# Minibinder design against a CBS domain-containing protein from Bacteroidota

Target sequence: MTDKTTTVAQIMSTPVITVGPNDTMSDVQDIFRKNNIHHIPVVDDGKVVGIISKSDYYRLLHGFTLFKTQKSEQYNDAIMRSLLAGEAMTRQVATLAPGDSLEMAVGFFRENLFHALPVVDKGRLIGIVTTFDLLTHAYSTPFMMEEQ

Starting binder sequence: SPGRRRVRVHLRVRDEELYRFLKRLLKDMRRRFGVEAEFDDETGSMVPSMSLGLARNILSFAASHFAGEDLDVDDPRIEELIREFFEIEIEPL

In silico complex, binder last:
Amino acid sequence: MTDKTTTVAQIMSTPVITVGPNDTMSDVQDIFRKNNIHHIPVVDDGKVVGIISKSDYYRLLHGFTLFKTQKSEQYNDAIMRSLLAGEAMTRQVATLAPGDSLEMAVGFFRENLFHALPVVDKGRLIGIVTTFDLLTHAYSTPFMMEEQ
Amino acid sequence: SPGRRRVRVHLRVRDEELYRFLKRLLKDMRRRFGVEAEFDDETGSMVPSMSLGLARNILSFAASHFAGEDLDVDDPRIEELIREFFEIEIEPL
């Protein structure tokens, strides 16, 4: 099911919902709640500096429950409003170019535990490729009987 | 926003048990997030680097917890407890 001529630009999701490094994890929480997405790139001056996954966000929420008081929810909320996206983000982000092949994207997903890769052109974020985008492309390709 | 300013917080913790509690909290945050901190067990000193707002909320939590008081996050007594438990100097980054 591999189309070696299809580029990342042809299947990537656009526009991309992002935050800045000085936005808060409360802002990130609002984005995840309002949108059916699982990854939010962190962008500084047009450049990708990190990424936050929904699973990272869930781990953050569970981590704060270690310090239980009757008022712990108030403190957890205050911490979420003060913890910056730049502090919580994953800094080591693999990216794709718009002309990269889908095969290259699959290679990144298979080699790493990534589920989303930002697409960068001339240093600027222009899209994002998710495993869902790859699945959607595969479903849209005519089903053919394969030699066994 | 002043709370989003990144700072180094130079702390001296007067109580040894509070120092150990806060050190454990900050080490957990360093492991999970990009919160850096330096520790000096001999002097009871530590230097976390984070946003000013986050630092304030962590110190408020630690002070309320250690005092054994179930204080609201905005309780004015928290500021008194922070001054009582910590010597603090803020260094902008």
């Amino acid at each position: 099911m591999t189309d070696k001529t299809t580029t990342v630009a042809q299947i990537m999701s656009t526009p991309v919902i992002t935050v800045g490094p000085n936005d808060t994890m409360s802002d990130v929480q609002d984005i995840f709640r309002k949108n059916n997405i699982h990854h939010i790139p962190v962008v500084d001056d047009g450049k990708v500096v990190g990424i936050i996954s929904k699973s990272d966000y869930y781990r953050l929420l569970h981590g704060f429950t270690l310090f239980k008081t009757q008022k712990s929810e108030q403190y957890n909320d205050a911490i979420m409003r003060s913890l910056l996206a730049g502090e919580a983000m994953t800094r080591q982000v693999a990216t794709l170019a718009p002309g990269d092949s889908l095969e290259m994207a699959v290679g990144f997903f298979r080699e790493n535990l990534f589920h989303a890769l930002p697409v960068v052109d001339k240093g600027r974020l222009i899209g994002i490729v998710t495993t869902f985008d790859l699945l959607t492309h595969a479903y849209s390709t005519p089903f053919m009987m394969e030699e066994q | 926003s002043p709370g989003r300013r990144r700072v180094r917080v130079h702390l001296r913790v007067r109580d040894e048990e509070l120092y150990r509690f806060l050190k454990r909290l900050l080490k957990d945050m360093r492991r999970r997030f990009g919160v850096e901190a330096e520790f000096d067990d001999e002097t009871g000193s530590m230097v976390p680097s984070m946003s000013l707002g986050l630092a304030r909320n962590i110190l408020s939590f630690a002070a309320s917890h250690f005092a054994g008081e179930d204080l609201d996050v905005d309780d004015p007594r928290i500021e008194e407890l922070i001054r009582e438990f910590f010597e603090i100097e803020i260094e902008p980054l």

All structures and outcomes described here were predicted by computation, and none was measured.

## 1. Ser64→Tyr/Asp70→Tyr

Binder Ser64, in helix 2, grazed target Tyr75, while Asp70, in a loop, lay against target Lys71 and hydrogen-bonded to its backbone. The variant ranked far worse than the starting design and had no reliable predicted pose. Two large rings may have crowded this edge of the interface, and the starting sequence remained the working design.

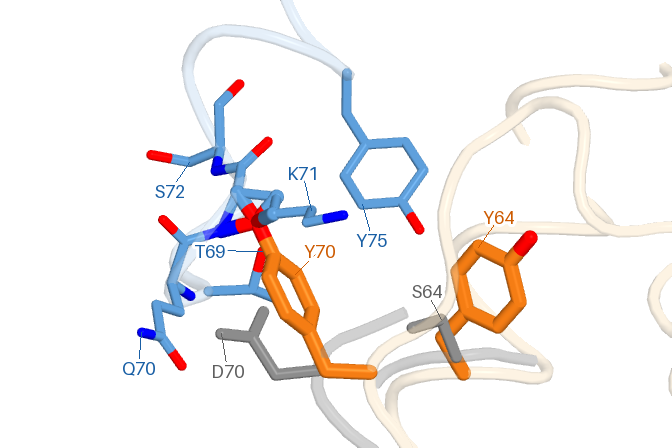
Asp70→Tyr and Ser64→Tyr near target Thr69, Lys71 and Tyr75, with old side chains gray, new ones orange and target residues blue. Throughout, dashed lines are the polar contacts of just the one model drawn; the description keeps to bonds found in a majority of the models.

## 2. Arg4→His/Leu71→Asp

In the binder's loops, Arg4 hydrogen-bonded to the backbone of target Asn22 and touched Leu84, and Leu71 made a backbone hydrogen bond to target Tyr75. The pair was expected to make a much weaker binder and was dropped. No dependable pose emerged. Histidine may have been too short to reach Asn22, or aspartate may have unsettled its loop.

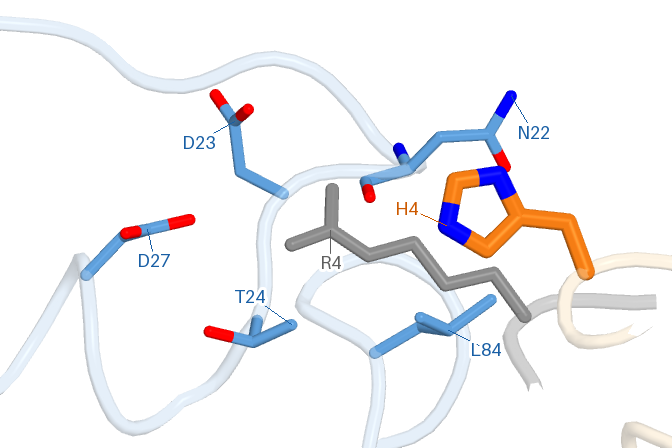
Arg4→His beside target Asn22, Thr24 and Leu84.

## 3. Phe33→Leu/Asp72→Gln

Binder Phe33, in a loop, nestled among target Leu60, Phe64 and Leu83. Asp72, in another loop, formed a salt bridge with target Lys71 and a hydrogen bond with Gln74. These substitutions ranked worse, left the binder's placement uncertain and were not kept. Less hydrophobic bulk and the loss of a charge pair were both plausible costs.

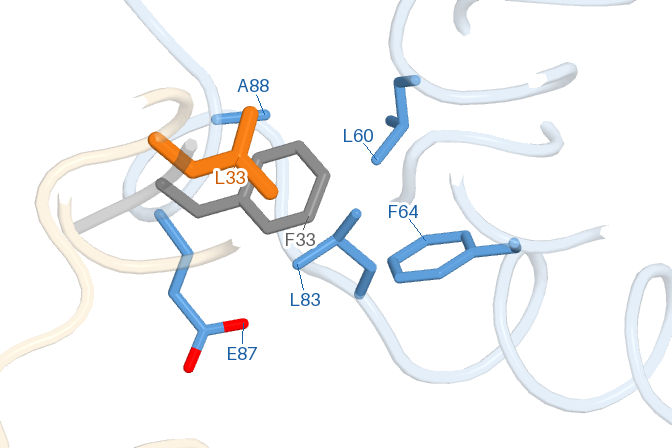
Phe33→Leu among target Leu60, Phe64 and Leu83.

## 4. Leu54→Val/Asp70→Leu

Leu54, in binder helix 2, rested on target Ser82 and Leu83, and Asp70 bonded to the backbone of target Lys71. A weaker binder was predicted, with no trustworthy pose, so the working design stood. Valine has less reach than leucine and suits a helix less well, while leucine could not have supplied aspartate's side-chain hydrogen bond.

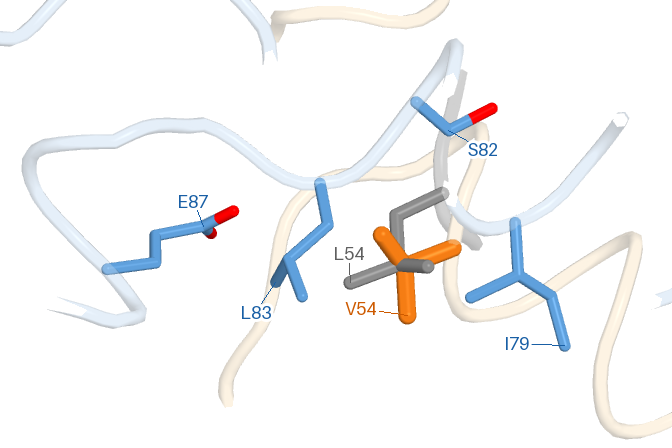
Leu54→Val facing target Ile79, Ser82 and Leu83.

## 5. Phe21→Leu/Leu71→Phe

Phe21, in binder helix 1, had no consistent target contact, and Leu71 bonded to target Tyr75 through its backbone. The ranking was essentially unchanged, and the variant was not adopted.

Leu21 touched target Leu66, and Phe71 kept the Tyr75 bond, as a backbone interaction can when the side chain changes. Binder Leu25 and Met29 also reached target Phe64, and Arg32 bonded to the backbone of target Arg59. The contacts did not explain why these additions brought no benefit.

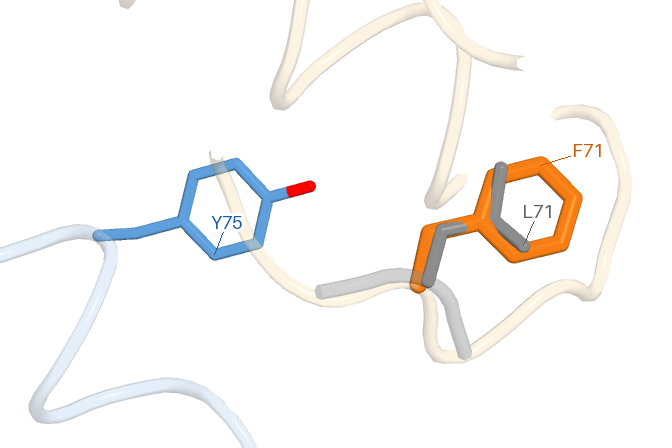
Leu71→Phe next to target Tyr75.

## 6. Arg6→Tyr/Ser51→Lys

Arg6, on binder strand 1, formed a salt bridge with target Glu87. Ser51, on strand 3, touched target Leu84, bonded to the backbone of Ser82 and used its own backbone to bond to Glu87. The result ranked far worse and was discarded without yielding a credible pose. Tyrosine removed the charge that paired with Glu87, and lysine may have been too long for serine's close-fitting site.

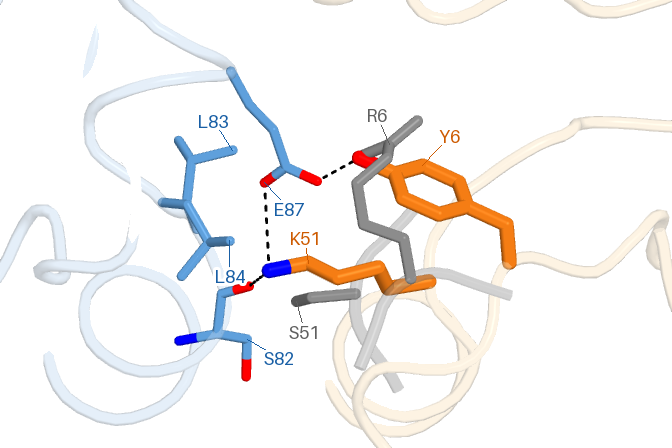
Ser51→Lys and Arg6→Tyr around target Ser82, Leu84 and Glu87.

## 7. Asn57→Arg/His65→Gln

In binder helix 2, Asn57 lay on target Ala78 and hydrogen-bonded to its backbone and to Ser82, whereas His65 only brushed target Thr69. This variant was expected to be a weaker binder and was set aside. Its pose was unresolved, but arginine probably could not reproduce the short amide's two bonds. A cost from Gln65 could not be excluded.

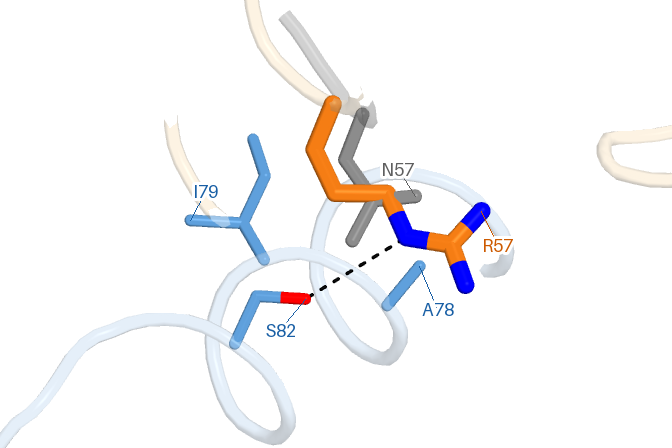
Asn57→Arg opposite target Ala78, Ile79 and Ser82.

## 8. Leu25→Val/Arg32→Met

Both positions lay in binder helix 1, with Leu25 against target Phe67 and Arg32 against target Gly63. The pair ranked better and became the working design.

Val25 retained the Phe67 contact, Met32 made a backbone hydrogen bond to target Arg59, and binder Met29 gained a contact with target Phe64. A smaller residue and an uncharged one may have let the helix settle against the target's hydrophobic loop. Similar contacts had appeared in trial 5 without benefit, however, so they were not a full explanation.

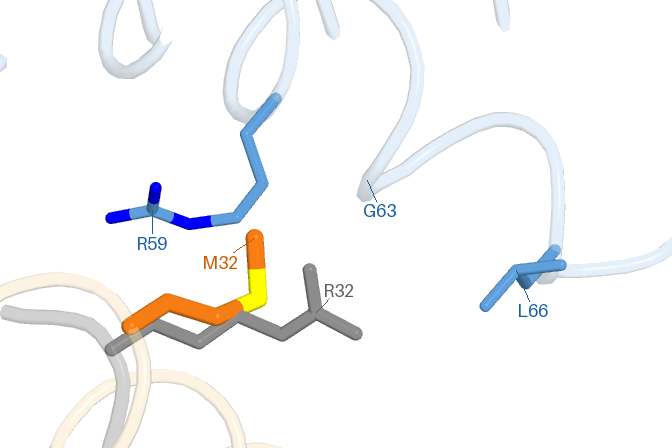
Arg32→Met near target Arg59, Gly63 and Leu66.

## 9. Ser60→Met/Val73→Tyr

Ser60, in binder helix 2, just reached target Tyr75. Val73, in a loop, sat against target Gln74 and Tyr75 and made a backbone hydrogen bond to Gln74. Predicted binding was much weaker, no pose was dependable, and the pair was rejected. Both substitutions added bulk around Tyr75, where there may have been little room.

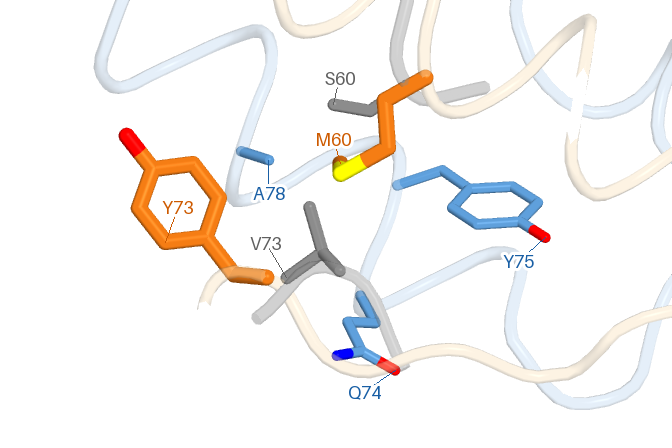
Val73→Tyr and Ser60→Met around target Gln74, Tyr75 and Ala78.

## 10. Phe61→Trp/Val73→Leu

Phe61, in binder helix 2, contacted target Phe67 and Tyr75, and Val73 contacted target Gln74 and Tyr75. Enlarging both gave a design that ranked worse and was not retained.

The new residues kept their predecessors' contacts, but binder Val25 lost target Phe67, and binder Phe33 lost target Phe64 and Leu83. The extra volume probably shifted the binder enough to loosen its packing elsewhere.

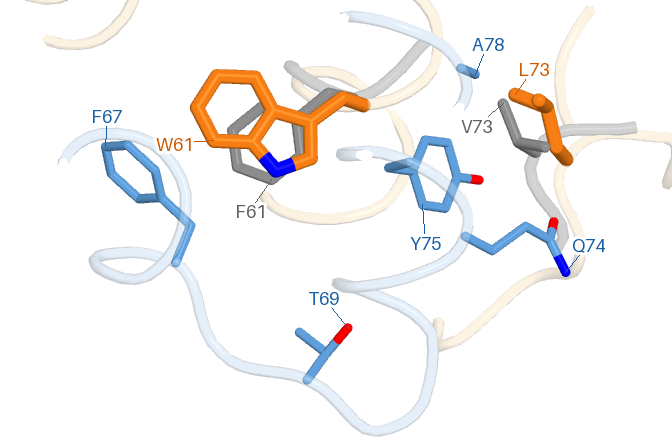
Val73→Leu and Phe61→Trp beside target Phe67, Gln74 and Tyr75.

## 11. Met29→Trp/Asp72→Ala

Met29, in binder helix 1, touched target Phe64, and Asp72 paired with the charge of target Lys71. The combination was expected to be a weaker binder, so the working design stayed as it was.

Trp29 reached target Leu60 as well as Phe64. Ala72 still touched Lys71 but could form no salt bridge, and binder Ser51 lost contact with target Leu84. Those losses may have outweighed the added packing, or the tryptophan itself may have fitted poorly.

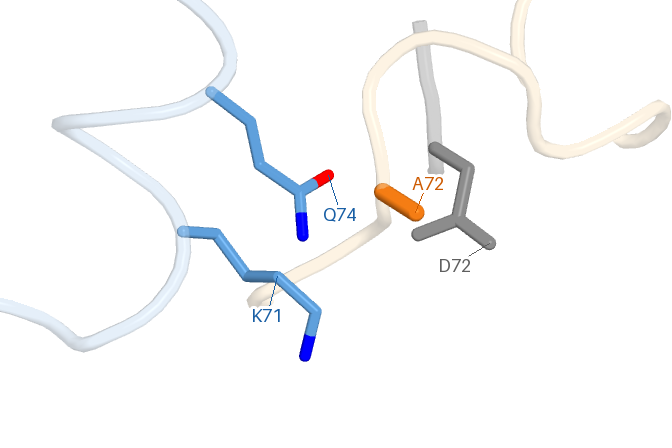
Asp72→Ala near target Lys71 and Gln74.

## 12. Phe33→His/Val73→Ala

In the working design, Phe33 touched target Leu60, Phe64, Leu83 and Ala88, while Val73 lay on target Gln74 and Tyr75. The variant ranked far worse, could not be placed reliably and was abandoned. A polar ring likely suited the hydrophobic pocket poorly, and alanine offered less surface to Tyr75.

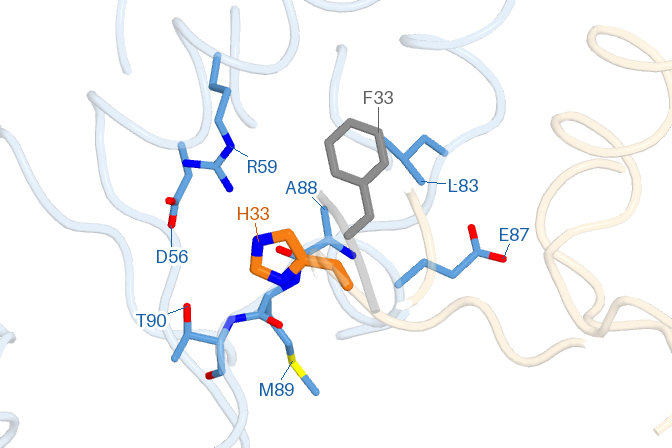
Phe33→His, with the variant overlaid on the earlier design's pose, near target Arg59, Leu83 and Ala88.

## 13. Phe33→Met/Leu54→Ser

Binder Phe33 occupied the pocket that included target Leu83, and Leu54 met that same residue along with target Ile79 and Ser82. A much weaker binder was predicted, again without a convincing pose, and neither substitution was carried forward. Replacing a rigid ring with a flexible chain, and leucine with a small polar group, probably eroded the packing around Leu83.

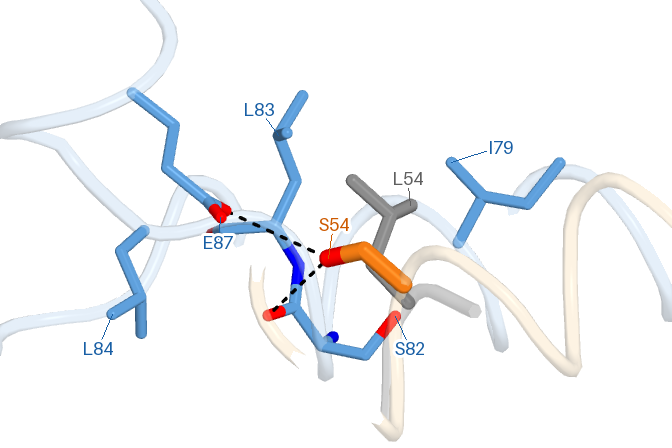
Leu54→Ser facing target Ile79, Ser82 and Leu83.

## 14. Arg4→Lys/Gly34→Asn

Binder Arg4 now touched only target Leu84, and Gly34, in the loop after helix 1, had no persistent contact. This pair ranked far better and became the working design.

Lys4 kept Leu84 and restored the hydrogen bond to the backbone of target Asn22. Asn34 bonded to the backbones of target Gly86 and Met89 and to Arg91, formed a backbone-to-backbone bond with Glu87, and lay against Glu87 and Arg91. Binder Val35 also came into contact with Glu87. Asparagine can both donate and accept hydrogen bonds and tolerates many of glycine's backbone shapes. Its network was the likelier source of the gain, although neither substitution was tested alone.

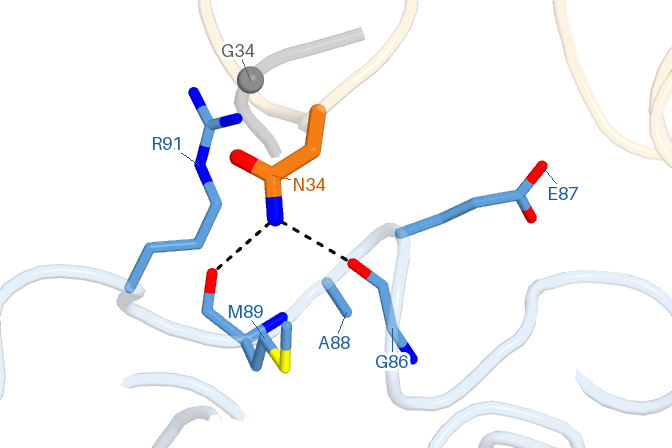
Gly34→Asn among target Gly86, Glu87, Met89 and Arg91.

## 15. Leu54→Arg/Asp72→Asn

Binder Leu54 rested on target Leu83. Asp72 formed its salt bridge with target Lys71 and both touched and hydrogen-bonded to Gln74. The design was expected to be a far weaker binder and was dropped, with its pose undetermined. Arginine would have brought a charge onto a hydrophobic surface, while asparagine removed the charge that complemented Lys71.

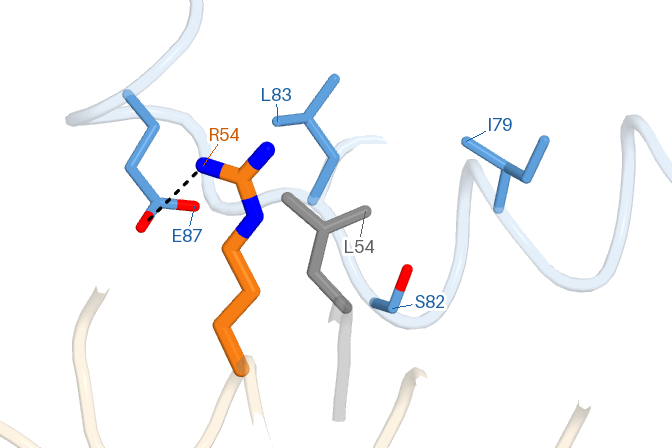
Leu54→Arg near target Ile79, Leu83 and Glu87.

## 16. Phe21→Glu/Phe61→Ile

Binder Phe21 still lacked a stable contact, while Phe61 lay against target Leu66, Phe67 and Tyr75. The variant was expected to be a stronger binder and took over as the working design.

Glu21 only skimmed target Phe67. Ile61 kept all of phenylalanine's partners and added target Ile79. Binder Ala62 reached target Phe67, Val73 reached Ala78, and Asp70 gained a backbone hydrogen bond to Tyr75. In exchange, binder Asp72 and Val73 lost their bonds to target Gln74, and Asn57 no longer rested on Ala78. A more compact residue at 61 may have seated helix 2 better, consistent with the setback involving tryptophan in trial 10, but Glu21 may also have contributed.

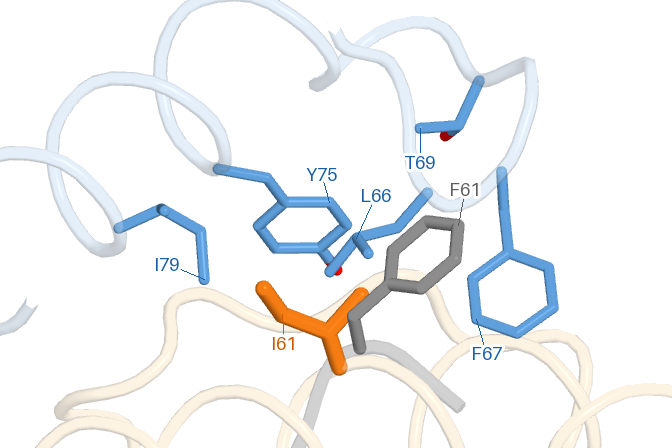
Phe61→Ile among target Leu66, Phe67, Tyr75 and Ile79.

## 17. Ser51→Lys/His65→Phe

Binder Ser51 touched target Leu84 and bonded to Glu87 through both side chain and backbone, and His65 now lay on target Phe67. The pair ranked far worse, gave no reliable pose and was not kept. Lysine at 51 had also accompanied a large drop in trial 6, which suggested that a snug fit mattered more there than a positive charge near Glu87. Phe65 may have shared the blame.

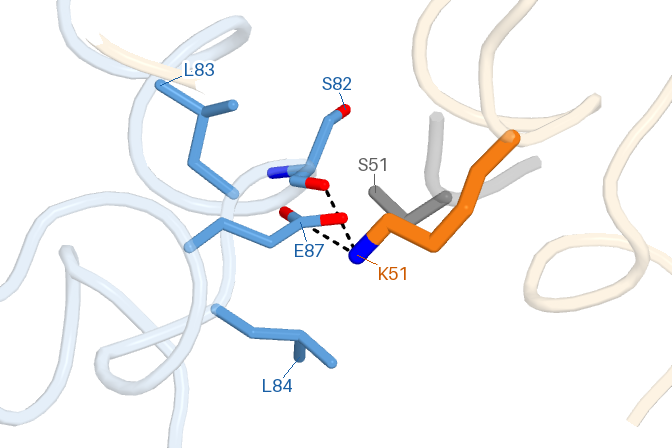
Ser51→Lys beside target Ser82, Leu84 and Glu87.

## 18. Leu54→His/Ala62→Arg

In binder helix 2, Leu54 contacted target Ile79, Ser82 and Leu83, and Ala62 contacted target Phe67. Binding was predicted to be much weaker, and the working design was left unchanged.

His54 kept leucine's neighbours, while Arg62 traded the Phe67 contact for a hydrogen bond to the backbone of target Leu66. Binder Met29 moved from target Phe64 to Leu66, Val25 lost Phe67, and Asn34 lost its bond to target Gly86. Polar groups on this hydrophobic face probably packed poorly and disturbed the surrounding interface.

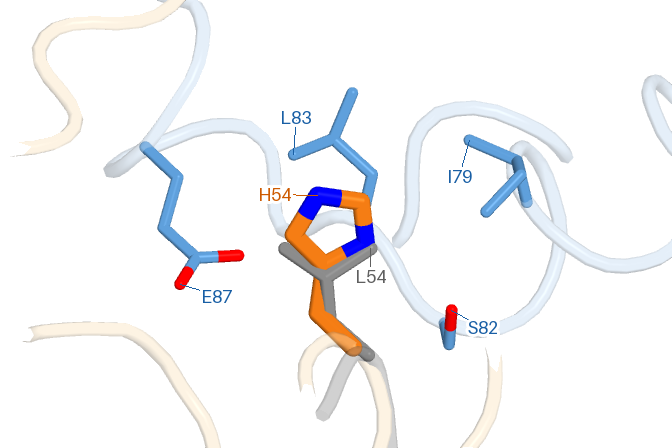
Leu54→His against target Ile79, Ser82 and Leu83.

## The final design

The best design came from trial 16 and carried Arg4→Lys/Phe21→Glu/Leu25→Val/Arg32→Met/Gly34→Asn/Phe61→Ile. It ranked far better than the start, and its interface was predicted with confidence.

Final binder sequence: SPGKRRVRVHLRVRDEELYRELKRVLKDMRRMFNVEAEFDDETGSMVPSMSLGLARNILSIAASHFAGEDLDVDDPRIEELIREFFEIEIEPL

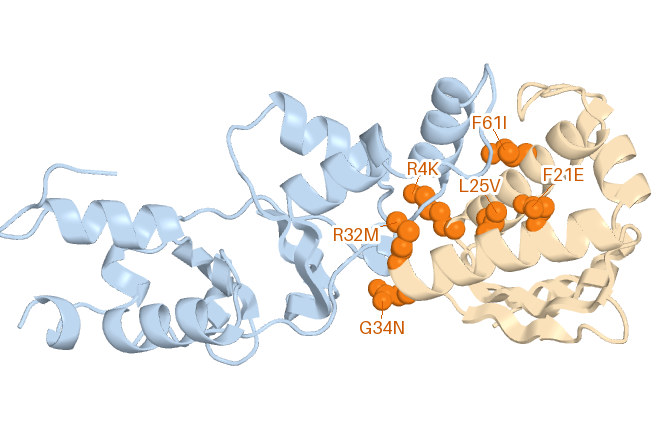
The whole final complex, with the target pale blue, the binder pale orange and the side chains that differ from the start as orange spheres.

## What this target wants from a binder

The predictions favored closely fitted hydrophobic side chains at the center of the interface. Binder Phe33 filled the pocket of target Leu60, Phe64, Leu83 and Ala88, and Leu54 covered target Ile79, Ser82 and Leu83. Every variant that replaced either ranked worse, though always with a second substitution present. Binder Val25, Ile61 and Ala62 suited the region around target Phe67, with Ile61 extending to Tyr75 and Ile79, while Met29 and Met32 covered target Phe64.

Around this core, the predictions favored short polar residues placed to hydrogen-bond: binder Asn34 at target Gly86, Glu87, Met89 and Arg91, Ser51 at Glu87, Asn57 at Ala78 and Ser82, and Ser64 at Tyr75. Longer, positive side chains fitted at binder Lys4, reaching the backbone of target Asn22, and Arg6, pairing with Glu87. Variants that replaced binder Asp70 or Asp72 all ranked worse, although Asp72 made no steady contact in the final model.

The predictions disfavored pairs that enlarged binder positions 60, 61, 64 or 73 near target Tyr75, put polar groups at 33, 54 or 62, or placed long, charged residues at 51 or 57. Because all substitutions came in pairs, these single-position preferences remain inferences.